Interviewer: What is the target, and where is its site?

Designer: It is UPF0235 protein C882_4304, from Alphaproteobacteria. The site combines its N-terminal stretch, nearby strands and loops, and a helix near the C-terminus.

Interviewer: The target sequence is: MAAADPDIADAPPLEPCARGVRLFVRLTPKASRNALQGLAADADGGRVLKVAVTAVPENGKANQALVKLLAKVWKLPKSAVSITAGATDRRKTLLIESDDPQALADHLWERMRDHG

The starting binder, a nanobody numbered sequentially along its chain, is: EVQLVESGGGLVQPGGSLRLSCAASGRSLILYLQAWYRQAPGKGRELVAGINSLGRTGYADSVKGRFTISRDNAKNTLYLQMNSLRPEDTAVYYCAAVFPRGGTKYTLSAENFDYWGQGTLVTVSS

Computed backbone of the complex, before any changes:
């Protein structure tokens, strides 16, 4: 059977889970501006959302700026957004808490596609 | 809970066109990997075309240039536009969908799809 294009079979940069939505991000600190920069391929066939922040990486400042930026852009309570993996890594996993994970995942995906 | 219903099949002459639809219900498929498969009498199911959540598409070599997969997320509906039809395209056409799980390589192999429609028959004959 003909093989699919690798990009066609990859996962989006988010998935619903029991507590909300997991989001996969690659963070660039010390950028010229705070911005969502679209989607990029991850090494294992999935996608990540690229995000730039002006904050420096030291003392968790870039992580705080990331959470603040995503909460602002997507109009979410800041307390609903947390980093669950990769606190010292540019590749990060975030949890966005929600009582309706699939609806939130659909909504965020539509917003990501519009900015990318 | 996801239900898929195909429509648009029928009898068409060689060289003709048909547009198949696959209406989804139960939930939005915007994040899903979706595909069309077909099965001719006495044959196994074969991939026709796929489309992912980013809108990237892939086609079997036998249909490239003649078939176009697309979708309308607002209508939760997948389409297959089939042009320049040939007798070899005669088959029951099925739509399929799966939520691609992150971190795994997926292929457009039929065993990877969780949801299937009941099929719509396309007959290409003079």
């Amino acid at each position: 059977m003909a093989a699919a294009d690798p990009d066609i079979a990859d996962a989006p940069p988010l998935e619903p889970c029991a507590r909300g939505v997991r989001l996969f991000v690659r963070l660039t600190p010390k950028a010229s501006r705070n911005a969502l920069q679209g989607l990029a391929a991850d090494a294992d066939g999935g996608r990540v959302l690229k995000v730039a922040v002006t904050a420096v990486p030291e003392n968790g400042k870039a992580n705080q700026a990331l959470v603040k930026l995503l909460a602002k852009v997507w109009k979410l309570p800041k307390s609903a957004v947390s980093i669950t993996a990769g606190a010292t890594d540019r590749r990060k996993t975030l949890l966005i808490e929600s009582d309706d994970p699939q609806a939130l995942a659909d909504h965020l995906w539509e917003r990501m596609r519009d900015h990318g | 809970e996801v239900q898929l219903v195909e429509s648009g099949g029928g009898l068409v002459q060689p060289g003709g066109s048909l547009r198949l639809s696959c209406a989804a219900s139960g939930r939005s498929l915007i994040l899903y990997l979706q595909a069309w498969y077909r099965q001719a009498p006495g044959k196994g199911r074969e991939l026709v075309a796929g489309i992912n959540s980013l809108g990237r598409t892939g086609y079997a070599d036998s249909v490239k240039g003649r078939f176009t997969i697309s979708r309308d997320n607002a209508k939760n509906t997948l389409y297959l536009q089939m042009n320049s039809l040939r007798p070899e395209d005669t088959a029951v056409y099925y739509c399929a969908a799966v939520f691609p799980r992150g971190g795994t390589k997926y292929t457009l192999s039929a065993e990877n799809f969780d949801y299937w429609g009941q099929g719509t028959l396309v007959t290409v004959s003079s």

How are mutants judged?

Designer: Each is compared with the parent, the best design so far. All structures and effects are computed from predicted interfaces, not measured.

Interviewer: In the binder's CDR2, Gly50 grazes target Ile8, and Arg56 forms a salt bridge with target Asp7. Is G50K+R56P predicted to strengthen or weaken binding?

Designer: To weaken it, and no reliable pose emerges. Lysine may crowd the interface, or proline may distort the loop.

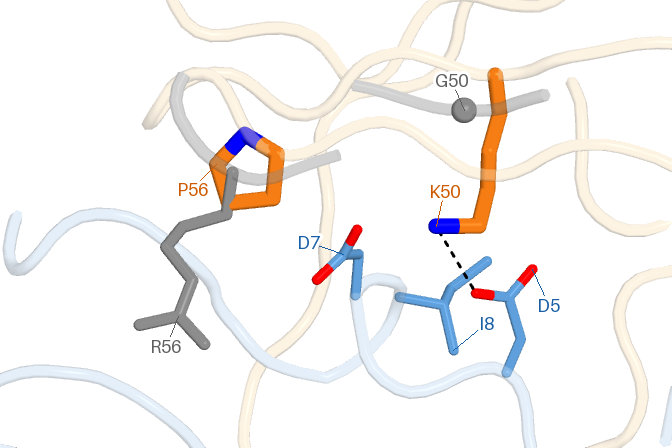
G50K+R56P near target Asp5, Asp7 and Ile8, with old side chains gray, new ones orange and target residues blue. Dashes in these pictures mark polar contacts in a single prediction; some don't hold up in repeat predictions, and the text doesn't count them.

Interviewer: Binder Gly58 and Gly103 just brush target Ile8 and Asp44, respectively. Is G58W+G103Y likely to strengthen binding?

Designer: No, it is predicted to weaken it greatly. The mutant cannot be placed confidently; perhaps one of these positions lacks room for a ring.

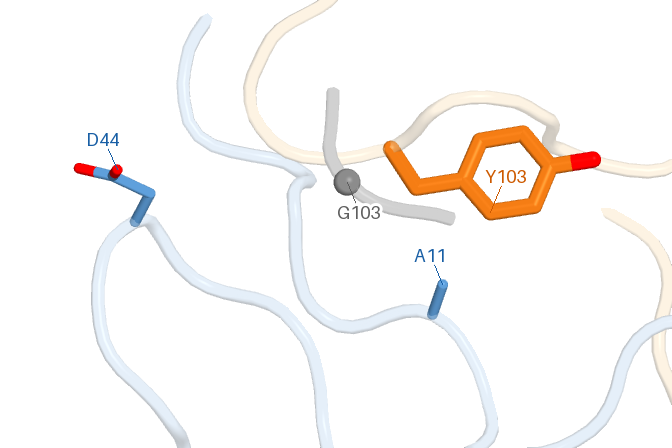
G103Y beside target Ala11 and Asp44.

Interviewer: Binder Arg27 skims target Gln102, while Asn52 hydrogen-bonds to the target backbone at Asp7 and Ile8. Characterise the outcome of R27H+N52L.

Designer: Severely impaired binding is predicted, with an uncertain pose. Leucine's side chain cannot make those hydrogen bonds, a plausible cause, though R27H may contribute.

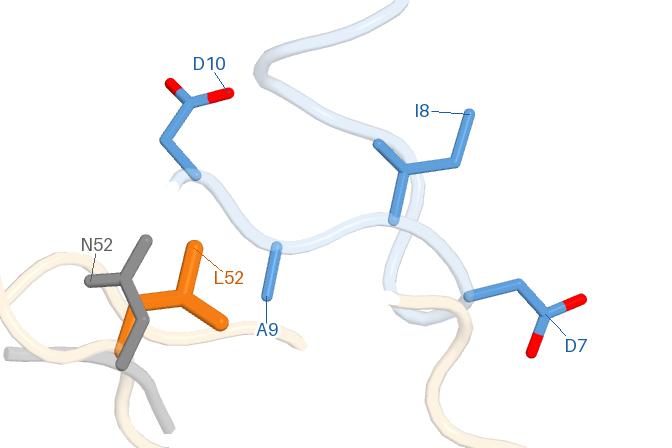
N52L beside target Asp7, Ile8, Ala9 and Asp10.

Interviewer: R27Y+S53G changes Arg27 along with binder Ser53, which rests on target Trp109 and hydrogen-bonds to it through its own backbone. Stronger or weaker?

Designer: Much weaker in the prediction, without a dependable pose. Glycine might loosen CDR2, but the two effects cannot be separated.

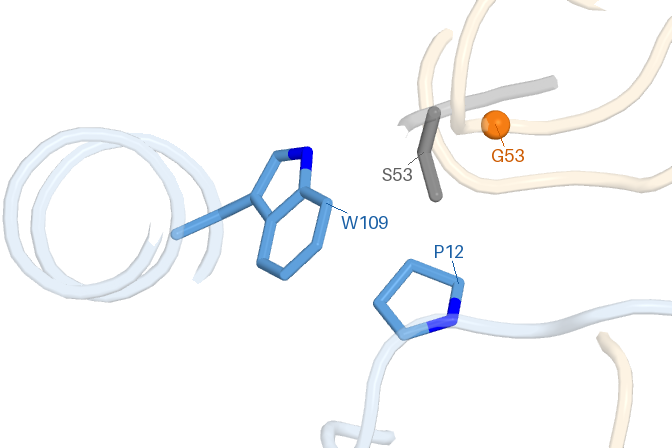
S53G beside target Pro12 and Trp109.

Interviewer: Phe99, in the binder's CDR3, lies against target Glu15 and Pro16. Is R27L+F99K likely to strengthen binding?

Designer: No, weaker binding is expected, and the placement is unclear. Trading a flat ring for a flexible, charged chain may cost packing, although Arg27 changes too.

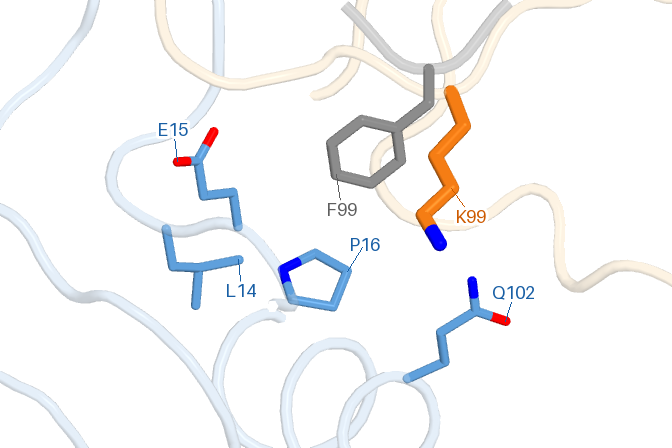
F99K, laid onto the parent's pose, near target Leu14, Glu15 and Pro16.

Interviewer: Leu31, in the binder's CDR1, nestles among target Pro12, Leu14, Ala105 and Trp109. How would you characterise L31V?

Designer: Predicted binding is impaired, with no convincing pose. Valine is also hydrophobic, but it is shorter and branches earlier, so it probably cannot fill this pocket.

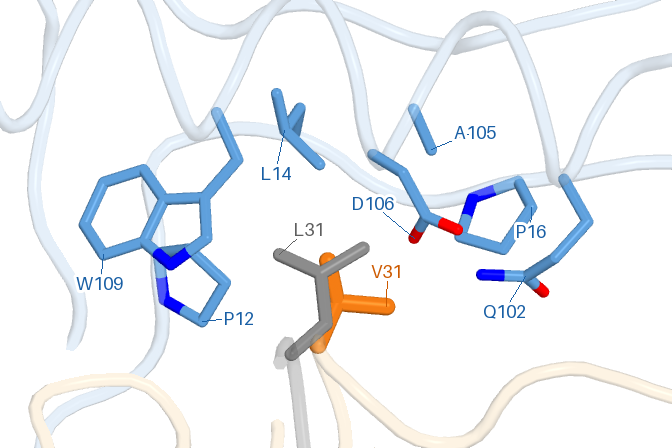
L31V among target Pro12, Leu14, Ala105 and Trp109.

Interviewer: Binder Pro100 sits on target Ala11 and Pro12, and Leu108 on target Ile8. Does P100G+L108D strengthen or weaken predicted binding?

Designer: It weakens it sharply, leaving the pose unresolved. Glycine may relax CDR3, and aspartate would put a charge against a hydrophobic side chain. Either could be responsible.

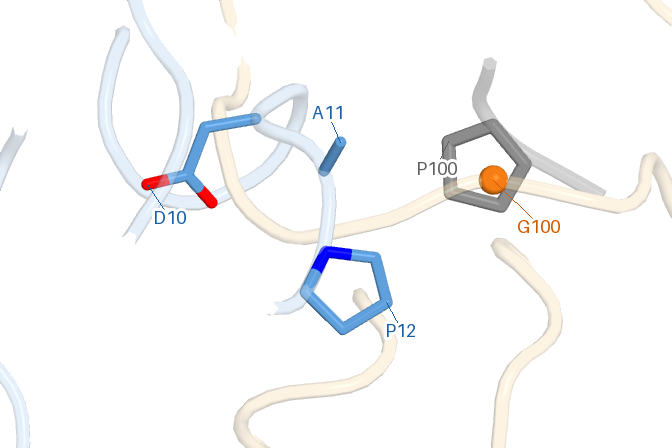
P100G, laid onto the parent's pose, near target Asp10, Ala11 and Pro12.

Interviewer: Back to binder Leu31, in its pocket beside target Trp109. Is L31M likely to strengthen binding?

Designer: No, it is predicted to be about neutral, so leucine stays. Methionine reaches the same pocket residues, suggesting that a hydrophobic chain of sufficient length serves here. Elsewhere, binder Arg56 and Tyr106 lose their packing against target Asp7 and Ala9.

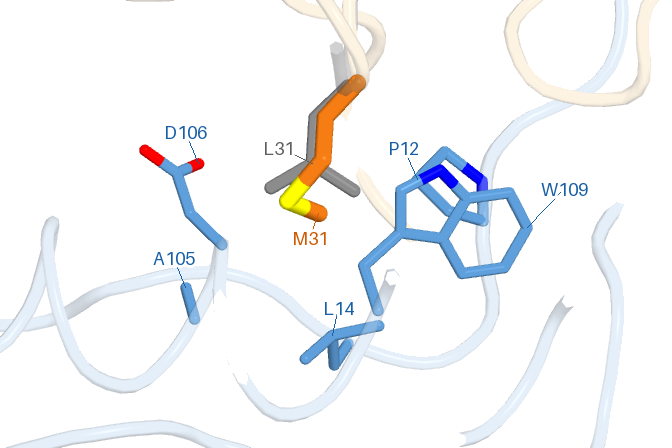
L31M among target Pro12, Leu14, Ala105 and Trp109.

Interviewer: Binder Arg56 pairs with target Asp7 but also lies near the target's positive Arg47. Characterise R56K.

Designer: Computed binding is essentially unchanged, and the parent stays. Lysine remains near Arg47 and loses the salt bridge, while binder Tyr106 slips off target Ala9. That bridge seems to contribute little overall.

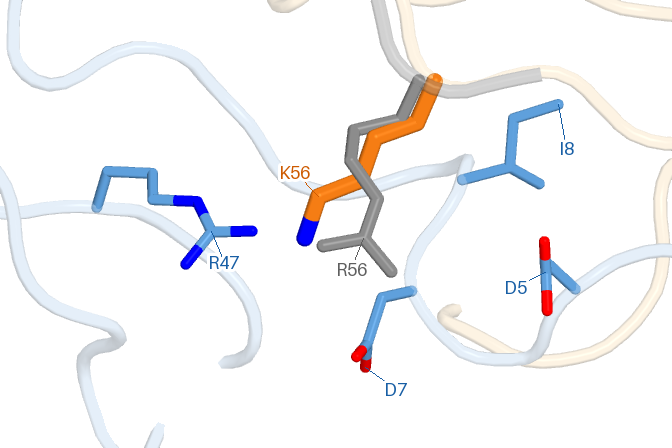
R56K near target Asp5, Asp7, Ile8 and Arg47.

Interviewer: Binder Ser53 meets target Trp109, and Tyr106 meets target Ala9. Is S53F+Y106W predicted to strengthen or weaken binding?

Designer: To strengthen it greatly, and this mutant becomes the parent. Phe53 loses the backbone hydrogen bond but spans target Asp10, Ala11, Pro12 and Trp109, while Trp106 stays on Ala9. Binder Ile30 and Leu54 shed some packing, and binder Arg71 is no longer near the like-charged target Arg113. A ring bridging the N-terminal loop and the helix could explain the gain, but neither change is tested alone.

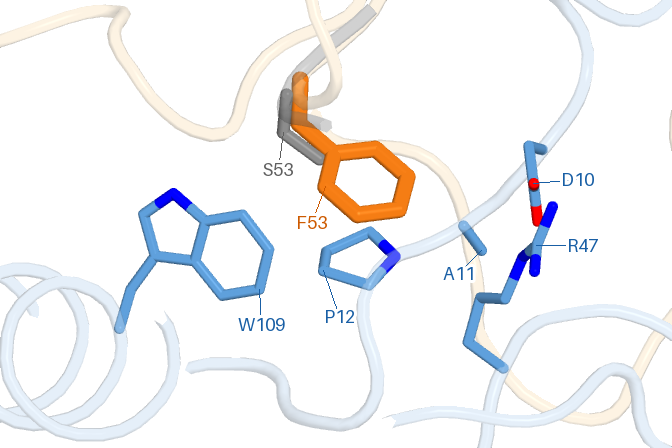
S53F among target Asp10, Ala11, Pro12, Arg47 and Trp109.

Interviewer: In this parent, binder Leu108 still contacts target Ile8. Is L108F likely to strengthen binding?

Designer: No, it is expected to weaken it. Phenylalanine keeps the Ile8 contact, but binder Arg27 loses a hydrogen bond that the parent makes to target Gln102. The extra bulk may shift how the nanobody sits.

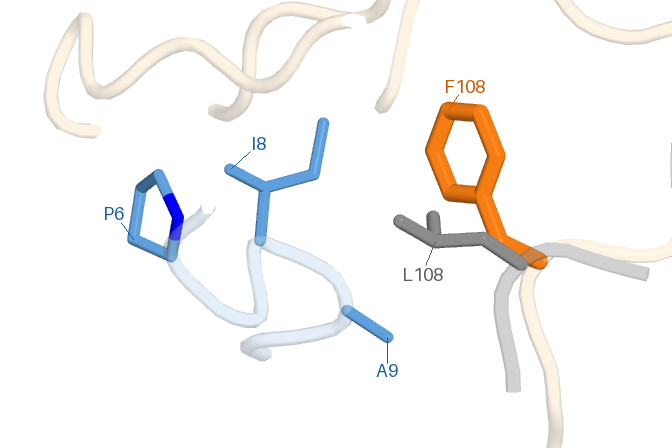
L108F beside target Pro6, Ile8 and Ala9.

Interviewer: Binder Phe53 bridges the target's loop and Trp109, while Phe99 now covers target Pro12, Leu14, Glu15 and Pro16. Characterise F53Y+F99V.

Designer: Modelled binding is heavily impaired. Tyr53 keeps the packing and adds a hydrogen bond to the backbone of target Ala11, whereas Val99 makes no lasting contact. Losing the ring at 99 is the likelier cause, though it is not isolated.

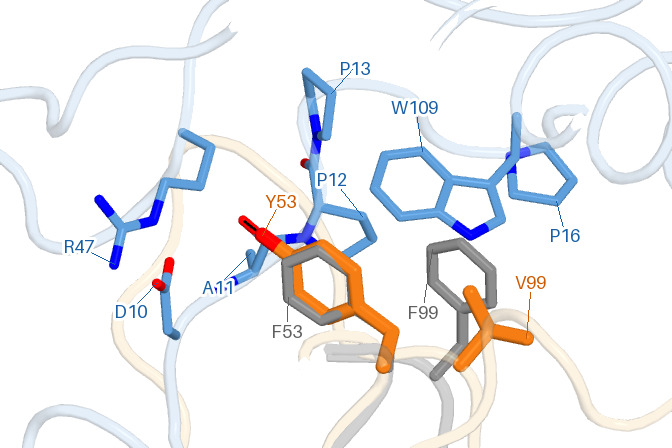
F53Y+F99V near target Ala11, Pro12, Pro16 and Trp109.

Interviewer: Binder Thr57 only grazes target Ile8. Does T57V strengthen or weaken binding?

Designer: Neither; predicted binding stays about the same, so threonine remains. Valine merely skims target Asp5 and Ile8, probably too lightly for its added hydrophobicity to count.

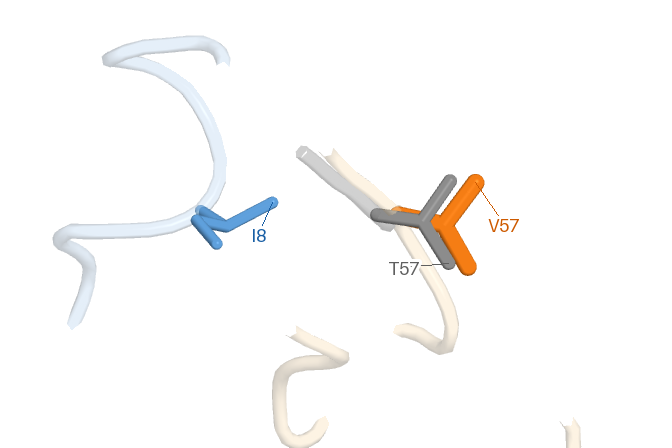
T57V beside target Ile8.

Interviewer: L54H+F99Y changes binder Leu54, which leans on target Trp109, and Phe99, over the patch around target Pro16. Is it likely to strengthen binding?

Designer: No, the prediction is weaker binding. His54 hardly reaches Trp109. Tyr99 keeps its packing and hydrogen-bonds to the backbone of target Leu14, but binder Leu31 loses its packing on that residue. The lost hydrophobic contacts may outweigh the new bond.

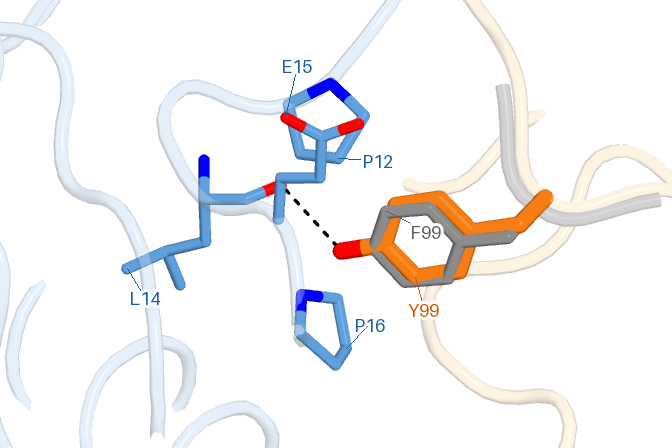
F99Y beside target Pro12, Leu14, Glu15 and Pro16.

Interviewer: Gly102, in the binder's CDR3, has only glancing contact with target Ala11 and Glu15. Characterise G102R.

Designer: Improved binding is predicted, making this the new parent. Arginine forms a salt bridge with target Asp42, lies against Phe24 and hydrogen-bonds to the backbones of Pro12 and Arg47. Its long chain and charged tip apparently reach partners that glycine cannot.

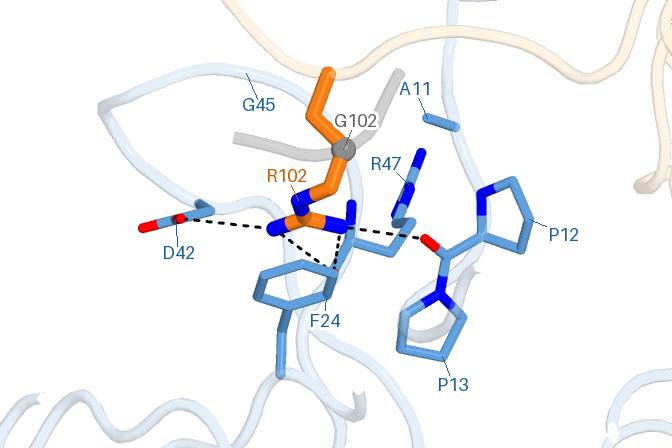
G102R among target Pro12, Phe24, Asp42 and Arg47.

Interviewer: With binder Leu54 on target Trp109 and Leu108 on target Ile8, is L54F+L108V predicted to strengthen or weaken binding?

Designer: Neither, so the parent stands. Both contacts persist, with Phe54 adding target Leu39 and Arg47, and Val108 adding target Ala9. The contacts do not explain why this brings no gain.

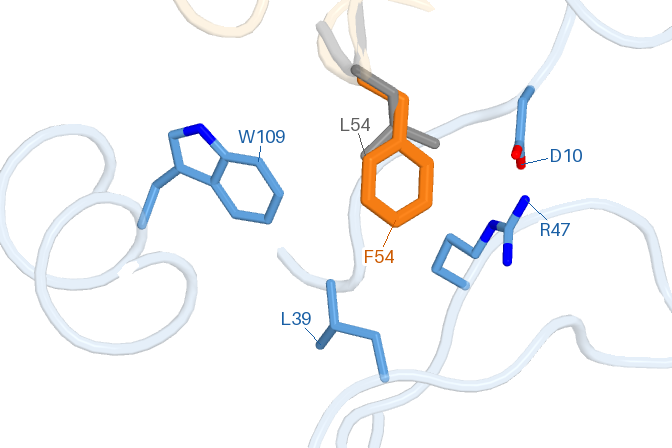
L54F near target Asp10, Leu39, Arg47 and Trp109.

Interviewer: Binder Arg56 still pairs with target Asp7, close to target Arg47. Is R56N likely to strengthen binding?

Designer: No, it is predicted to be roughly neutral, and arginine stays. Asparagine just brushes target Ile8. The attraction to Asp7 and the repulsion from Arg47 both disappear, and may cancel out.

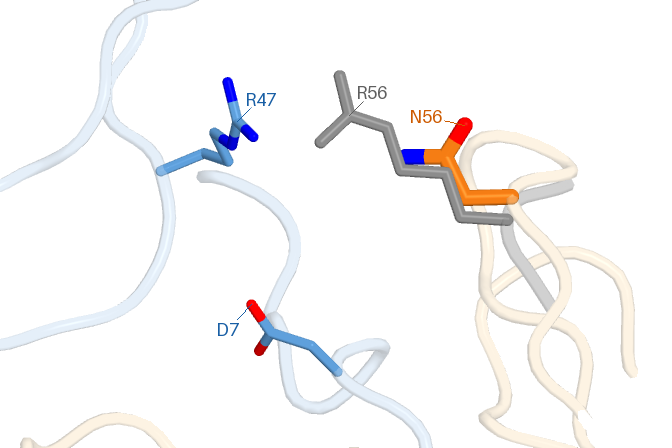
R56N near target Asp7 and Arg47.

Interviewer: Which design comes out best overall?

Designer: The one carrying S53F+G102R+Y106W. Its interface is confidently modelled, and it is predicted to bind far better than the start. Its sequence is: EVQLVESGGGLVQPGGSLRLSCAASGRSLILYLQAWYRQAPGKGRELVAGINFLGRTGYADSVKGRFTISRDNAKNTLYLQMNSLRPEDTAVYYCAAVFPRRGTKWTLSAENFDYWGQGTLVTVSS

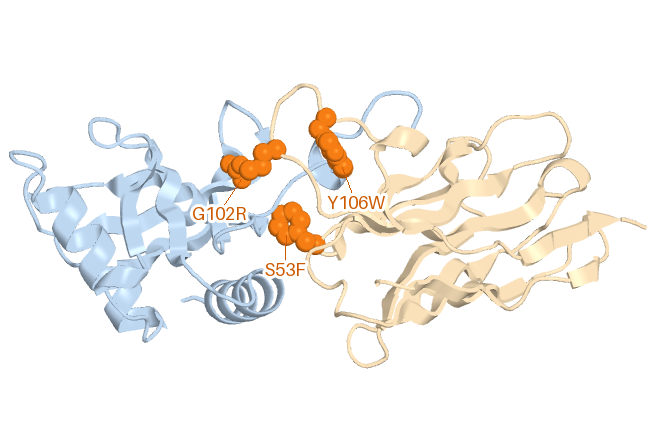
The whole final complex, with the target pale blue, the binder pale orange and the side chains of S53F+G102R+Y106W as orange spheres.

Interviewer: What does this target want from a binder?

Designer: The predictions favor hydrophobic cover around target Pro12 and Trp109. That means leucine or methionine at binder position 31, supported by Ile30 and a nonpolar residue at 54. They favor Phe53 together with Trp106, and an arginine at 102 reaching target Asp42 and nearby backbone.

They also favor keeping binder Asn52 against the target's N-terminal backbone, with Phe99 and Pro100 along the stretch that follows, though this evidence comes from paired changes. Position 108 seems to suit a moderate aliphatic side chain against target Ile8, while 56 and 57 allow some latitude.

Avoid shortening 31 to valine or enlarging 108 to phenylalanine. Less certainly, avoid bulky replacements for the glycines at 50, 58 and 103, new glycines at 53 or 100, proline at 56, and a negative charge at 108. An added hydrogen bond is not predicted to rescue the mutants that also lose hydrophobic packing.